Researcher: The target is a hemerythrin-like domain-containing protein from unclassified Chitinophagaceae.

Target sequence: MLMKQWDTKLQETLDPPGLCNLVEKECQREIRLSCRKIADYFSQESNKVTPEPVYELVQLLFAKLQDEVEHLFLKETGIIFPAIKNAGPGYVIPPKIPENIHQTQQVIINLLLKLRQQLNNYVVQPGWCKEWKACVNELFLLEREIHQWIYIEQSLLYPSISSKPQSAE

Starting minibinder sequence: MILKKLKKIAEFFKNSKQRDFAEDLVALIVYSIKEAKEKGSSKEEIEKILDKYFEIFEKLKEEVRFSKGDPLVKKLLKILEEL

This is the structural model for those sequences.
């Protein structure tokens, strides 16, 4: 569902700088907004009065997830995307860089799996207060936004600036 | 000249949790200079490439300082976003 909200034909025609802009404006921005809403939930003292039993573990997993995502976003916007935008057509990035990005994205995926497990696949439970329901729903949306961001990077952006296989022709 | 700029990048990130930023930036610089030399680029063209990457580094230094969780910077950014 979320993976198909983009115009796939437009995405396939973007050059590497255009894909960087797409990631920044449509993926990173939305993920930051979702993270801010979730962080705001955990910052409110009123939400700590009668918390659900998993509150502290979810908070810890989310804080770790947010740290990994923000670190990677800063590297991308501050180093990698400017390098791509400054390069000419046919630019090939050193392969260690997408490899390291992929490894960090795998850490992010594993954190999302742990959050999903702790929240019973985000299924709303009887007796949840309105604020906790909204936080869990935002965590569900965050997971979908992160998967869309990873799909665009692994399927479109980094392949577009990677070298051919060893026996390139 | 090139070595001096690479040393500045490495020293800035030496004791930082963003040490991987220095590794990636240096890898990008070395790779780009190697390709420029293979294409027969002049010394002046190679210096321009290095200058572009150093501009990236200088902008990143400013971003890293403000994003290290400074409460004032977080508060200011939140106010600006509401405008």
């Amino acid at each position: 569902m979320l993976m198909k909200q983009w115009d796939t034909k437009l995405q396939e025609t973007l050059d590497p700088p255009g894909l960087c802009n797409l990631v920044e404006k449509e993926c990173q921005r939305e993920i930051r907004l979702s993270c801010r809403k979730i962080a705001d939930y955990f910052s409110q003292e009123s939400n700590k009065v009668t918390p659900e039993p998993v509150y502290e573990l979810v908070q810890l997993l989310f804080a770790k997830l947010q740290d990994e995502v923000e670190h990677l976003f800063l590297k991308e916007t501050g180093i990698i995307f400017p390098a791509i935008k400054n390069a000419g057509p046919g630019y090939v990035i050193p392969p260690k860089i997408p490899e390291n990005i992929h490894q960090t994205q795998q850490v992010i995926i594993n954190l999302l799996l742990k959050l999903r497990q702790q929240l019973n696949n985000y299924v709303v439970q009887p007796g949840w207060c309105k604020e906790w329901k909204a936080c869990v729903n935002e965590l569900f949306l965050l997971e979908r936004e992160i998967h869309q961001w990873i799909y665009i990077e692994q399927s479109l952006l980094y392949p577009s600036i990677s070298s051919k296989p060893q026996s390139a022709e | 000249m090139i070595l001096k700029k690479l040393k500045k990048i490495a020293e800035f990130f030496k004791n930082s949790k963003q040490r991987d930023f220095a590794e990636d930036l240096v890898a990008l610089i070395v790779y780009s200079i190697k390709e420029a030399k293979e294409k027969g680029s002049s010394k002046e063209e190679i210096e321009k490439i290095l200058d572009k990457y150093f501009e990236i580094f200088e902008k990143l230094k400013e971003e890293v300082r403000f994003s290290k969780g400074d409460p004032l910077v977080k508060k200011l950014l939140k106010i600006l976003e509401e405008l």

Modeller: All structures and outcomes here are computed predictions, with nothing measured in a lab.

Researcher: What happens with D20A and Y31W, both in the binder's second helix?

Modeller: Predicted affinity is far lower. D20 normally hydrogen-bonds to target H71 and forms a salt bridge with target K75, while Y31 rests against target P94. Alanine cannot make those polar links, and tryptophan adds bulk. No reliable pose emerges, so either edit could be responsible. The starting design remains the baseline.

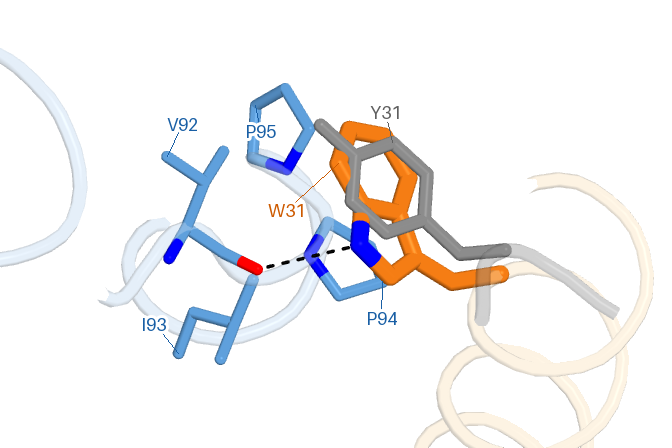
Y31W beside target V92, I93, P94 and P95, with the old side chain gray, the new one orange and target residues blue. Throughout, dashed lines are the polar contacts of just the one model drawn; a bond that most other predictions lack is treated as absent in the text.

Researcher: What about L77R, in the fourth helix?

Modeller: This candidate is expected to be a stronger binder and becomes the baseline. Neither leucine nor arginine keeps a steady contact with the target, so the interface doesn't explain the gain.

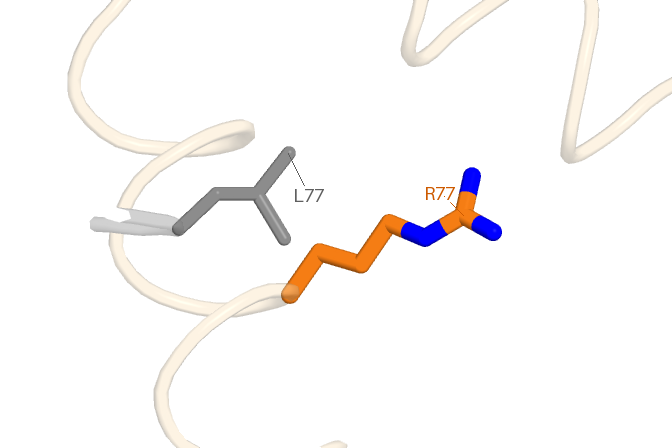
L77R, with the old binder laid onto the new pose and no target residue close enough to draw.

Researcher: And Y31R with L60Y, in the third helix?

Modeller: The pair is predicted to destabilize the complex greatly, so it is dropped. R31 hydrogen-bonds to the backbone of target V92 and keeps P94, but loses I93. Y60 still meets target L74 and G78, but loses I79. The pose shifts: binder K17 pairs with target E68, while binder F21, L28 and Y53 lose target H71, P94 and A83 respectively. New polar links apparently cannot make up for the disturbed packing.

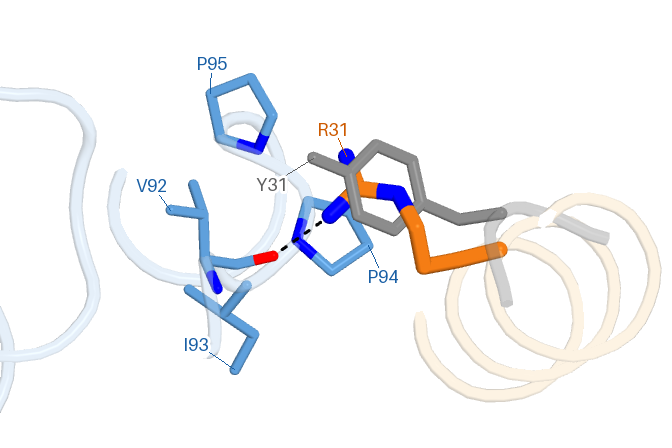
Y31R beside target V92, I93, P94 and P95.

Researcher: How do F21Y, L25R and L28E fare, all along the second helix?

Modeller: Expect a much weaker binder, with no dependable pose. In the baseline, which stays, F21 lies against target H71, L74, K75 and I79, L25 against I79, and L28 against A83, I93, P94 and I97. Burying charges on this largely nonpolar surface is probably costly, though no edit is isolated.

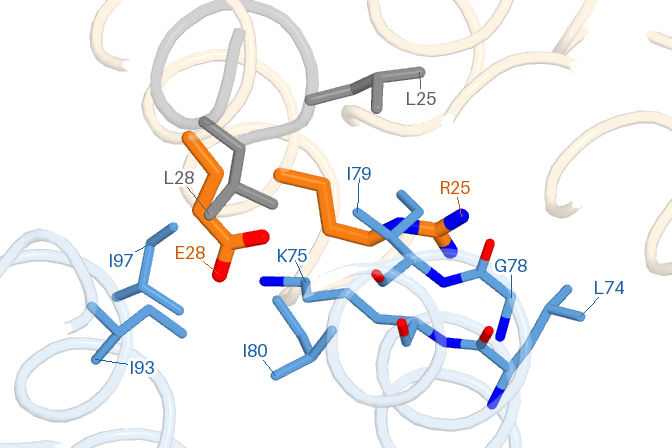
L28E and L25R laid onto the earlier pose, near target residues including I79, I93 and I97.

Researcher: Suppose we take D20N, L28M and, in the third helix, Y53M.

Modeller: Predicted affinity drops sharply, and the candidate is discarded. Asparagine lacks the charge to pair with target K75, and flexible methionines replace the side chains touching target A83. Without a trustworthy pose, I can't say which matters most.

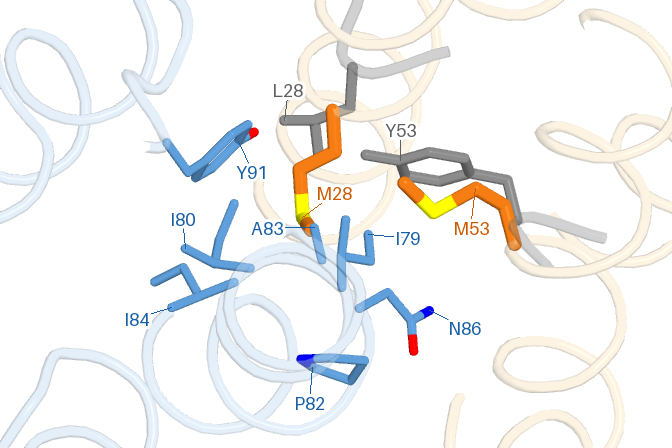
L28M and Y53M laid onto the earlier pose, near target residues including I79, P82 and A83.

Researcher: What does F21H do alone?

Modeller: It is predicted to destabilize the complex severely, so phenylalanine stays. Histidine touches the same target residues and adds hydrogen bonds to the backbone of H71 and K75. Binder D24 also bonds to target N100, but binder L28 loses target A83 and binder L60 loses target G78. I infer that this site needs a hydrophobic ring more than extra hydrogen bonds.

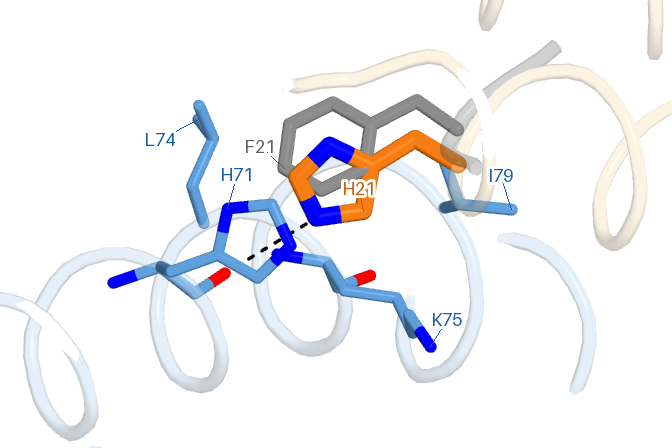
F21H among target H71, L74, K75 and I79.

Researcher: What about Q18F, in the loop before the second helix, with Y31H?

Modeller: Predicted affinity is higher, and both edits join the baseline. Q18 only grazes target H71, whereas F18 settles against it, as does binder D20. H31 keeps target P94 and trades I93 for a hydrogen bond to the V92 backbone. R31 makes that bond too in a much poorer candidate, so ring packing at H71 is an appealing explanation, but the edits aren't separated.

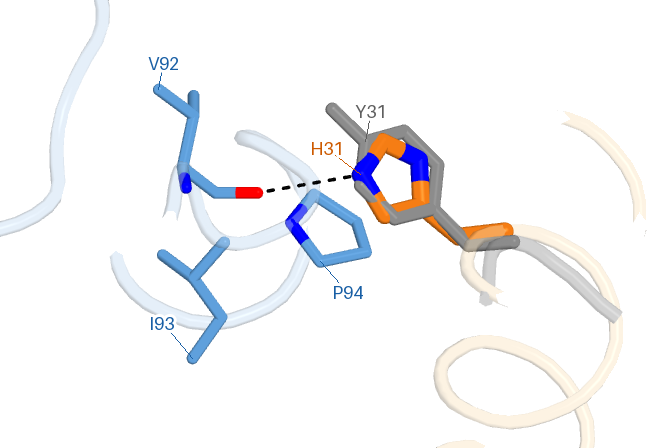
Y31H beside target V92, I93 and P94.

Researcher: And K17Y in that loop, with F21H and L60M?

Modeller: That is expected to be a weaker binder, and the baseline holds. K17's salt bridge to target D67 gives way to tyrosine hydrogen bonds with D67 and H71. H21 again puts a polar ring into the hydrophobic site, and M60 keeps target I79 but leaves L74 and G78. F21H is suspect from its earlier result, though the others may contribute.

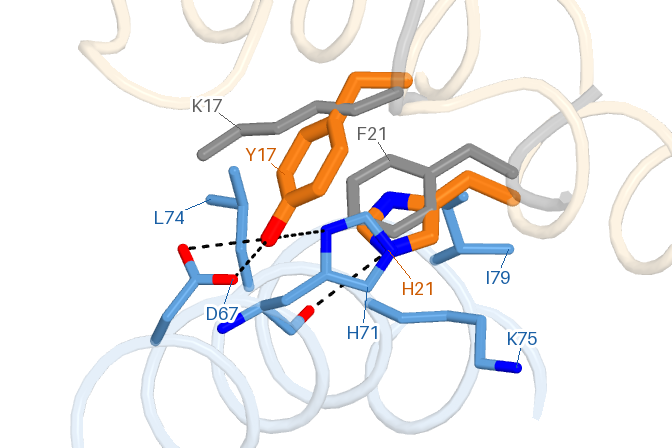
F21H and K17Y near target D67, H71, L74, K75 and I79.

Researcher: Next, V26L in the second helix and S67I in the loop after the third?

Modeller: Predicted affinity is about the same, so neither is kept. Position 26 has no steady target contact either way, and the new isoleucine merely brushes target L74.

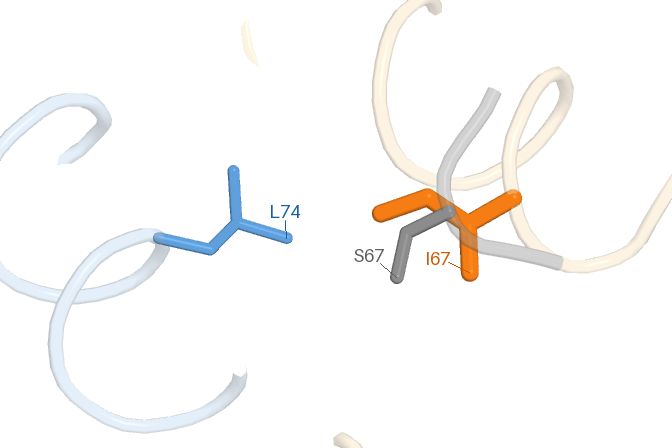
S67I near target L74.

Researcher: What if both L28I and L60I go in?

Modeller: The complex is predicted to be about as stable, leaving the baseline unchanged. I28 holds target A83 and I97 but gives up I93 and P94, while I60 preserves leucine's contacts. In the third helix, binder K52 reaches target N86 and binder I56 reaches target I79. Gains and losses may cancel.

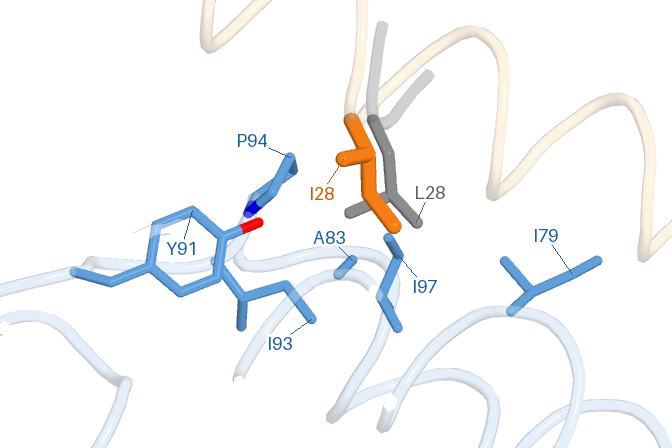
L28I near target residues including A83, I93, P94 and I97.

Researcher: How about L60I with E58K, in the same helix, and V73Y, in the fourth?

Modeller: No real change in affinity is predicted, and nothing is carried forward. Positions 58 and 73 make no lasting target contact. I60 touches target L74 and I79 but loses G78, and binder I56 again picks up I79. Isoleucine seems tolerated here.

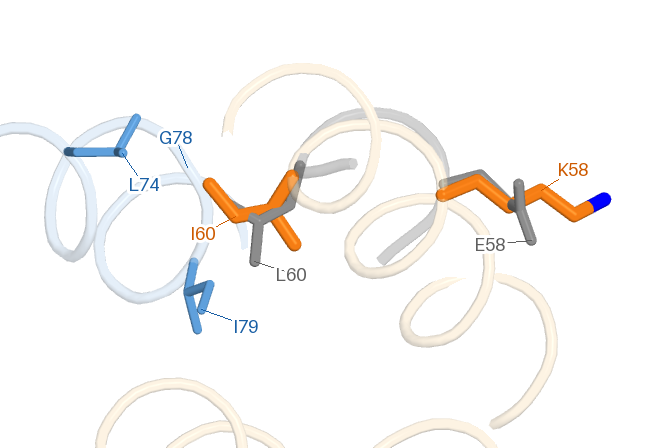
L60I and E58K, with target L74, G78 and I79.

Researcher: And E35G, in the second helix?

Modeller: It is expected to bind about equally well, so the baseline stands. Glutamate only skims target V92, and losing that touch appears to cost little.

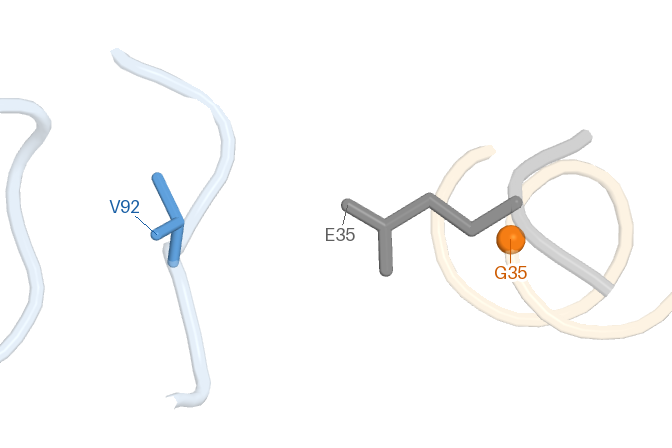
E35G near target V92.

Researcher: What comes of K17A with L25M?

Modeller: Predicted affinity is lower, so they are left out. Alanine forfeits the salt bridge to target D67 and scarcely reaches target H71, while M25 keeps leucine's contact with target I79. The missing charge pair is the visible loss, although methionine could also fit less well.

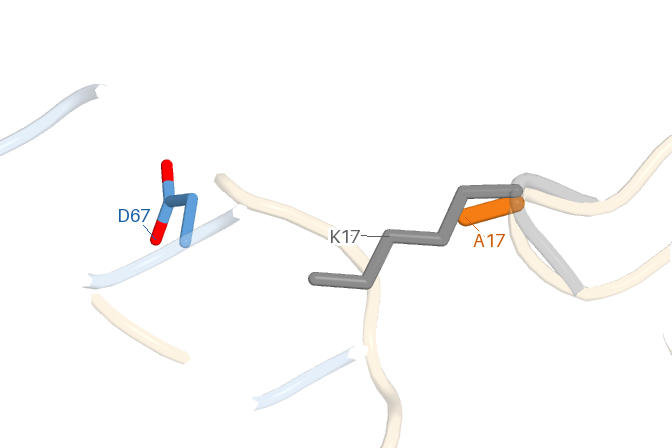
K17A near target D67.

Researcher: What about L60F and E63L, both in the third helix?

Modeller: Together they are predicted to destabilize the complex, and neither is adopted. F60 still meets target L74, G78 and I79, L63 still meets L74, and binder I56 gains target A83. The contacts don't explain the decline, though an aromatic ring may be too bulky against the target helix.

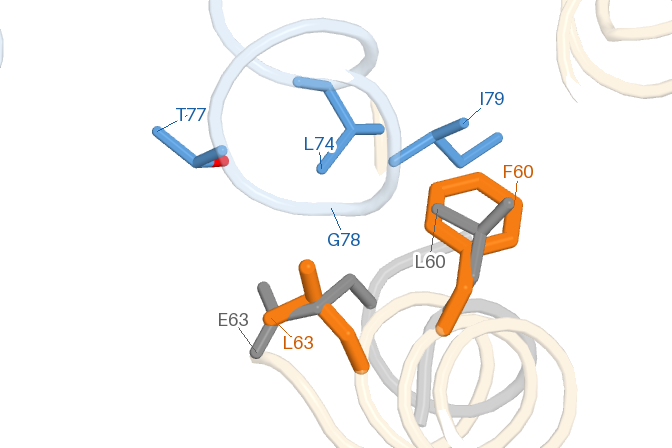
L60F and E63L beside target L74, T77, G78 and I79.

Researcher: And A27E and S32D, in the second helix, with L60I?

Modeller: This candidate is expected to be a stronger binder and takes over as the baseline. Where alanine hardly reaches target P94, E27 extends along P94, K96 and I97. D32 hydrogen-bonds to and rests against target Y91, which serine doesn't engage. I60 keeps leucine's contacts, and binder K52 and I56 gain target N86 and I79, though H31 loses its backbone bond. Earlier L60I candidates are neutral, so the wider reach of E27 and D32 is a plausible, unproven cause.

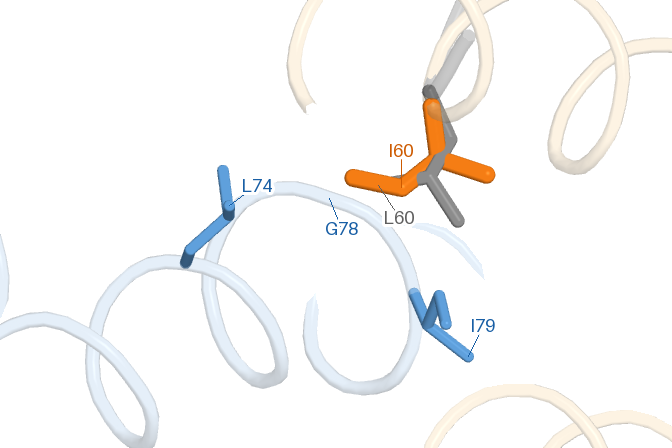
L60I against target L74, G78 and I79.

Researcher: What does E81K do, in the fourth helix?

Modeller: Predicted affinity is essentially unchanged, and glutamate stays. Neither side chain has a steady target contact, so reversing the charge seems to matter little.

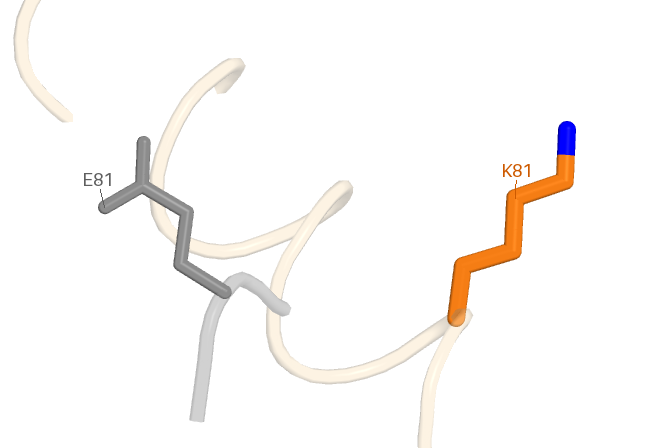
E81K, with the old binder laid onto the new pose and no target residue close enough to draw.

Researcher: And L28V with I56E?

Modeller: Expect a far weaker binder, so both are dropped. The shorter V28 retains only target I97, losing A83, I93 and P94. E56 keeps target P82 but loses I79, and binder E27 loses target K96. Both edits thin the hydrophobic contact, which probably explains the fall.

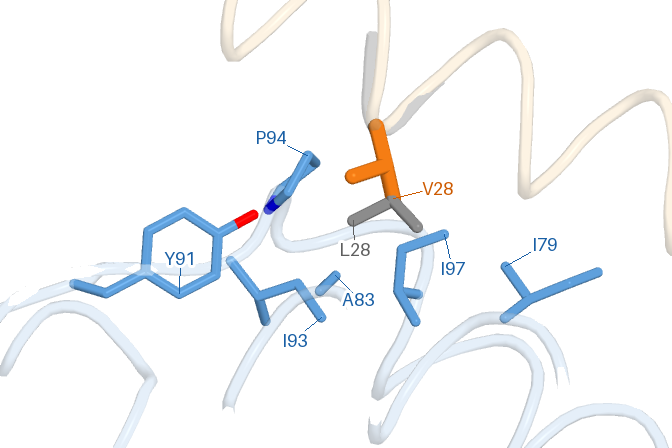
L28V near target residues including A83, I93, P94 and I97.

Researcher: Which design is best overall?

Modeller: The one carrying Q18F, A27E, Y31H, S32D, L60I and L77R. Its modelled interface is confident, and its predicted affinity is far higher than the starting design's.

Final sequence: MILKKLKKIAEFFKNSKFRDFAEDLVELIVHDIKEAKEKGSSKEEIEKILDKYFEIFEKIKEEVRFSKGDPLVKKLRKILEEL

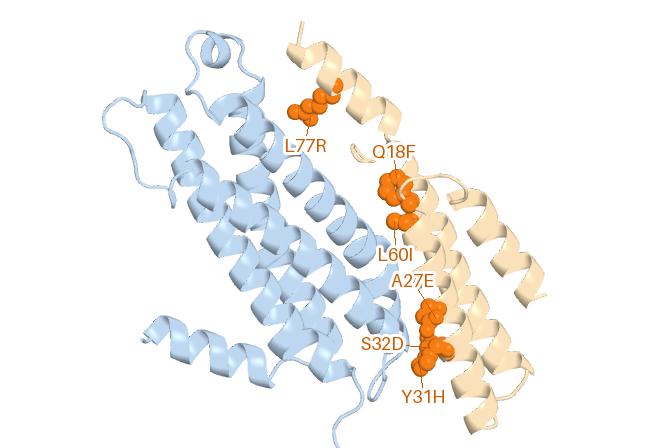
The final complex, with the target pale blue, the binder pale orange and side chains that differ from the start as orange spheres.

Researcher: So what does this target want from a binder?

Modeller: The predictions favor a hydrophobic centre covering target L74, G78, I79, P82, A83, I93, P94 and I97. On the binder, that means phenylalanine at 21, leucine at 25 and 28, tyrosine at 53, isoleucine at 56, and leucine or isoleucine at 60.

Around it, they favor complementary charges: binder K17 facing target D67, and binder D20 and D24 facing target K75. The better candidates also bring F18 against target H71, H31 and E27 against P94, and D32 to Y91, although those edits arrive in groups.

They disfavor histidine at 21 most directly. Combined edits also warn against charges at 25, 28 or 56, a shorter side chain at 28, aromatic rings at 60, and removing the charge at 17 or 20. Extra hydrogen bonds don't appear to compensate for a disturbed hydrophobic centre.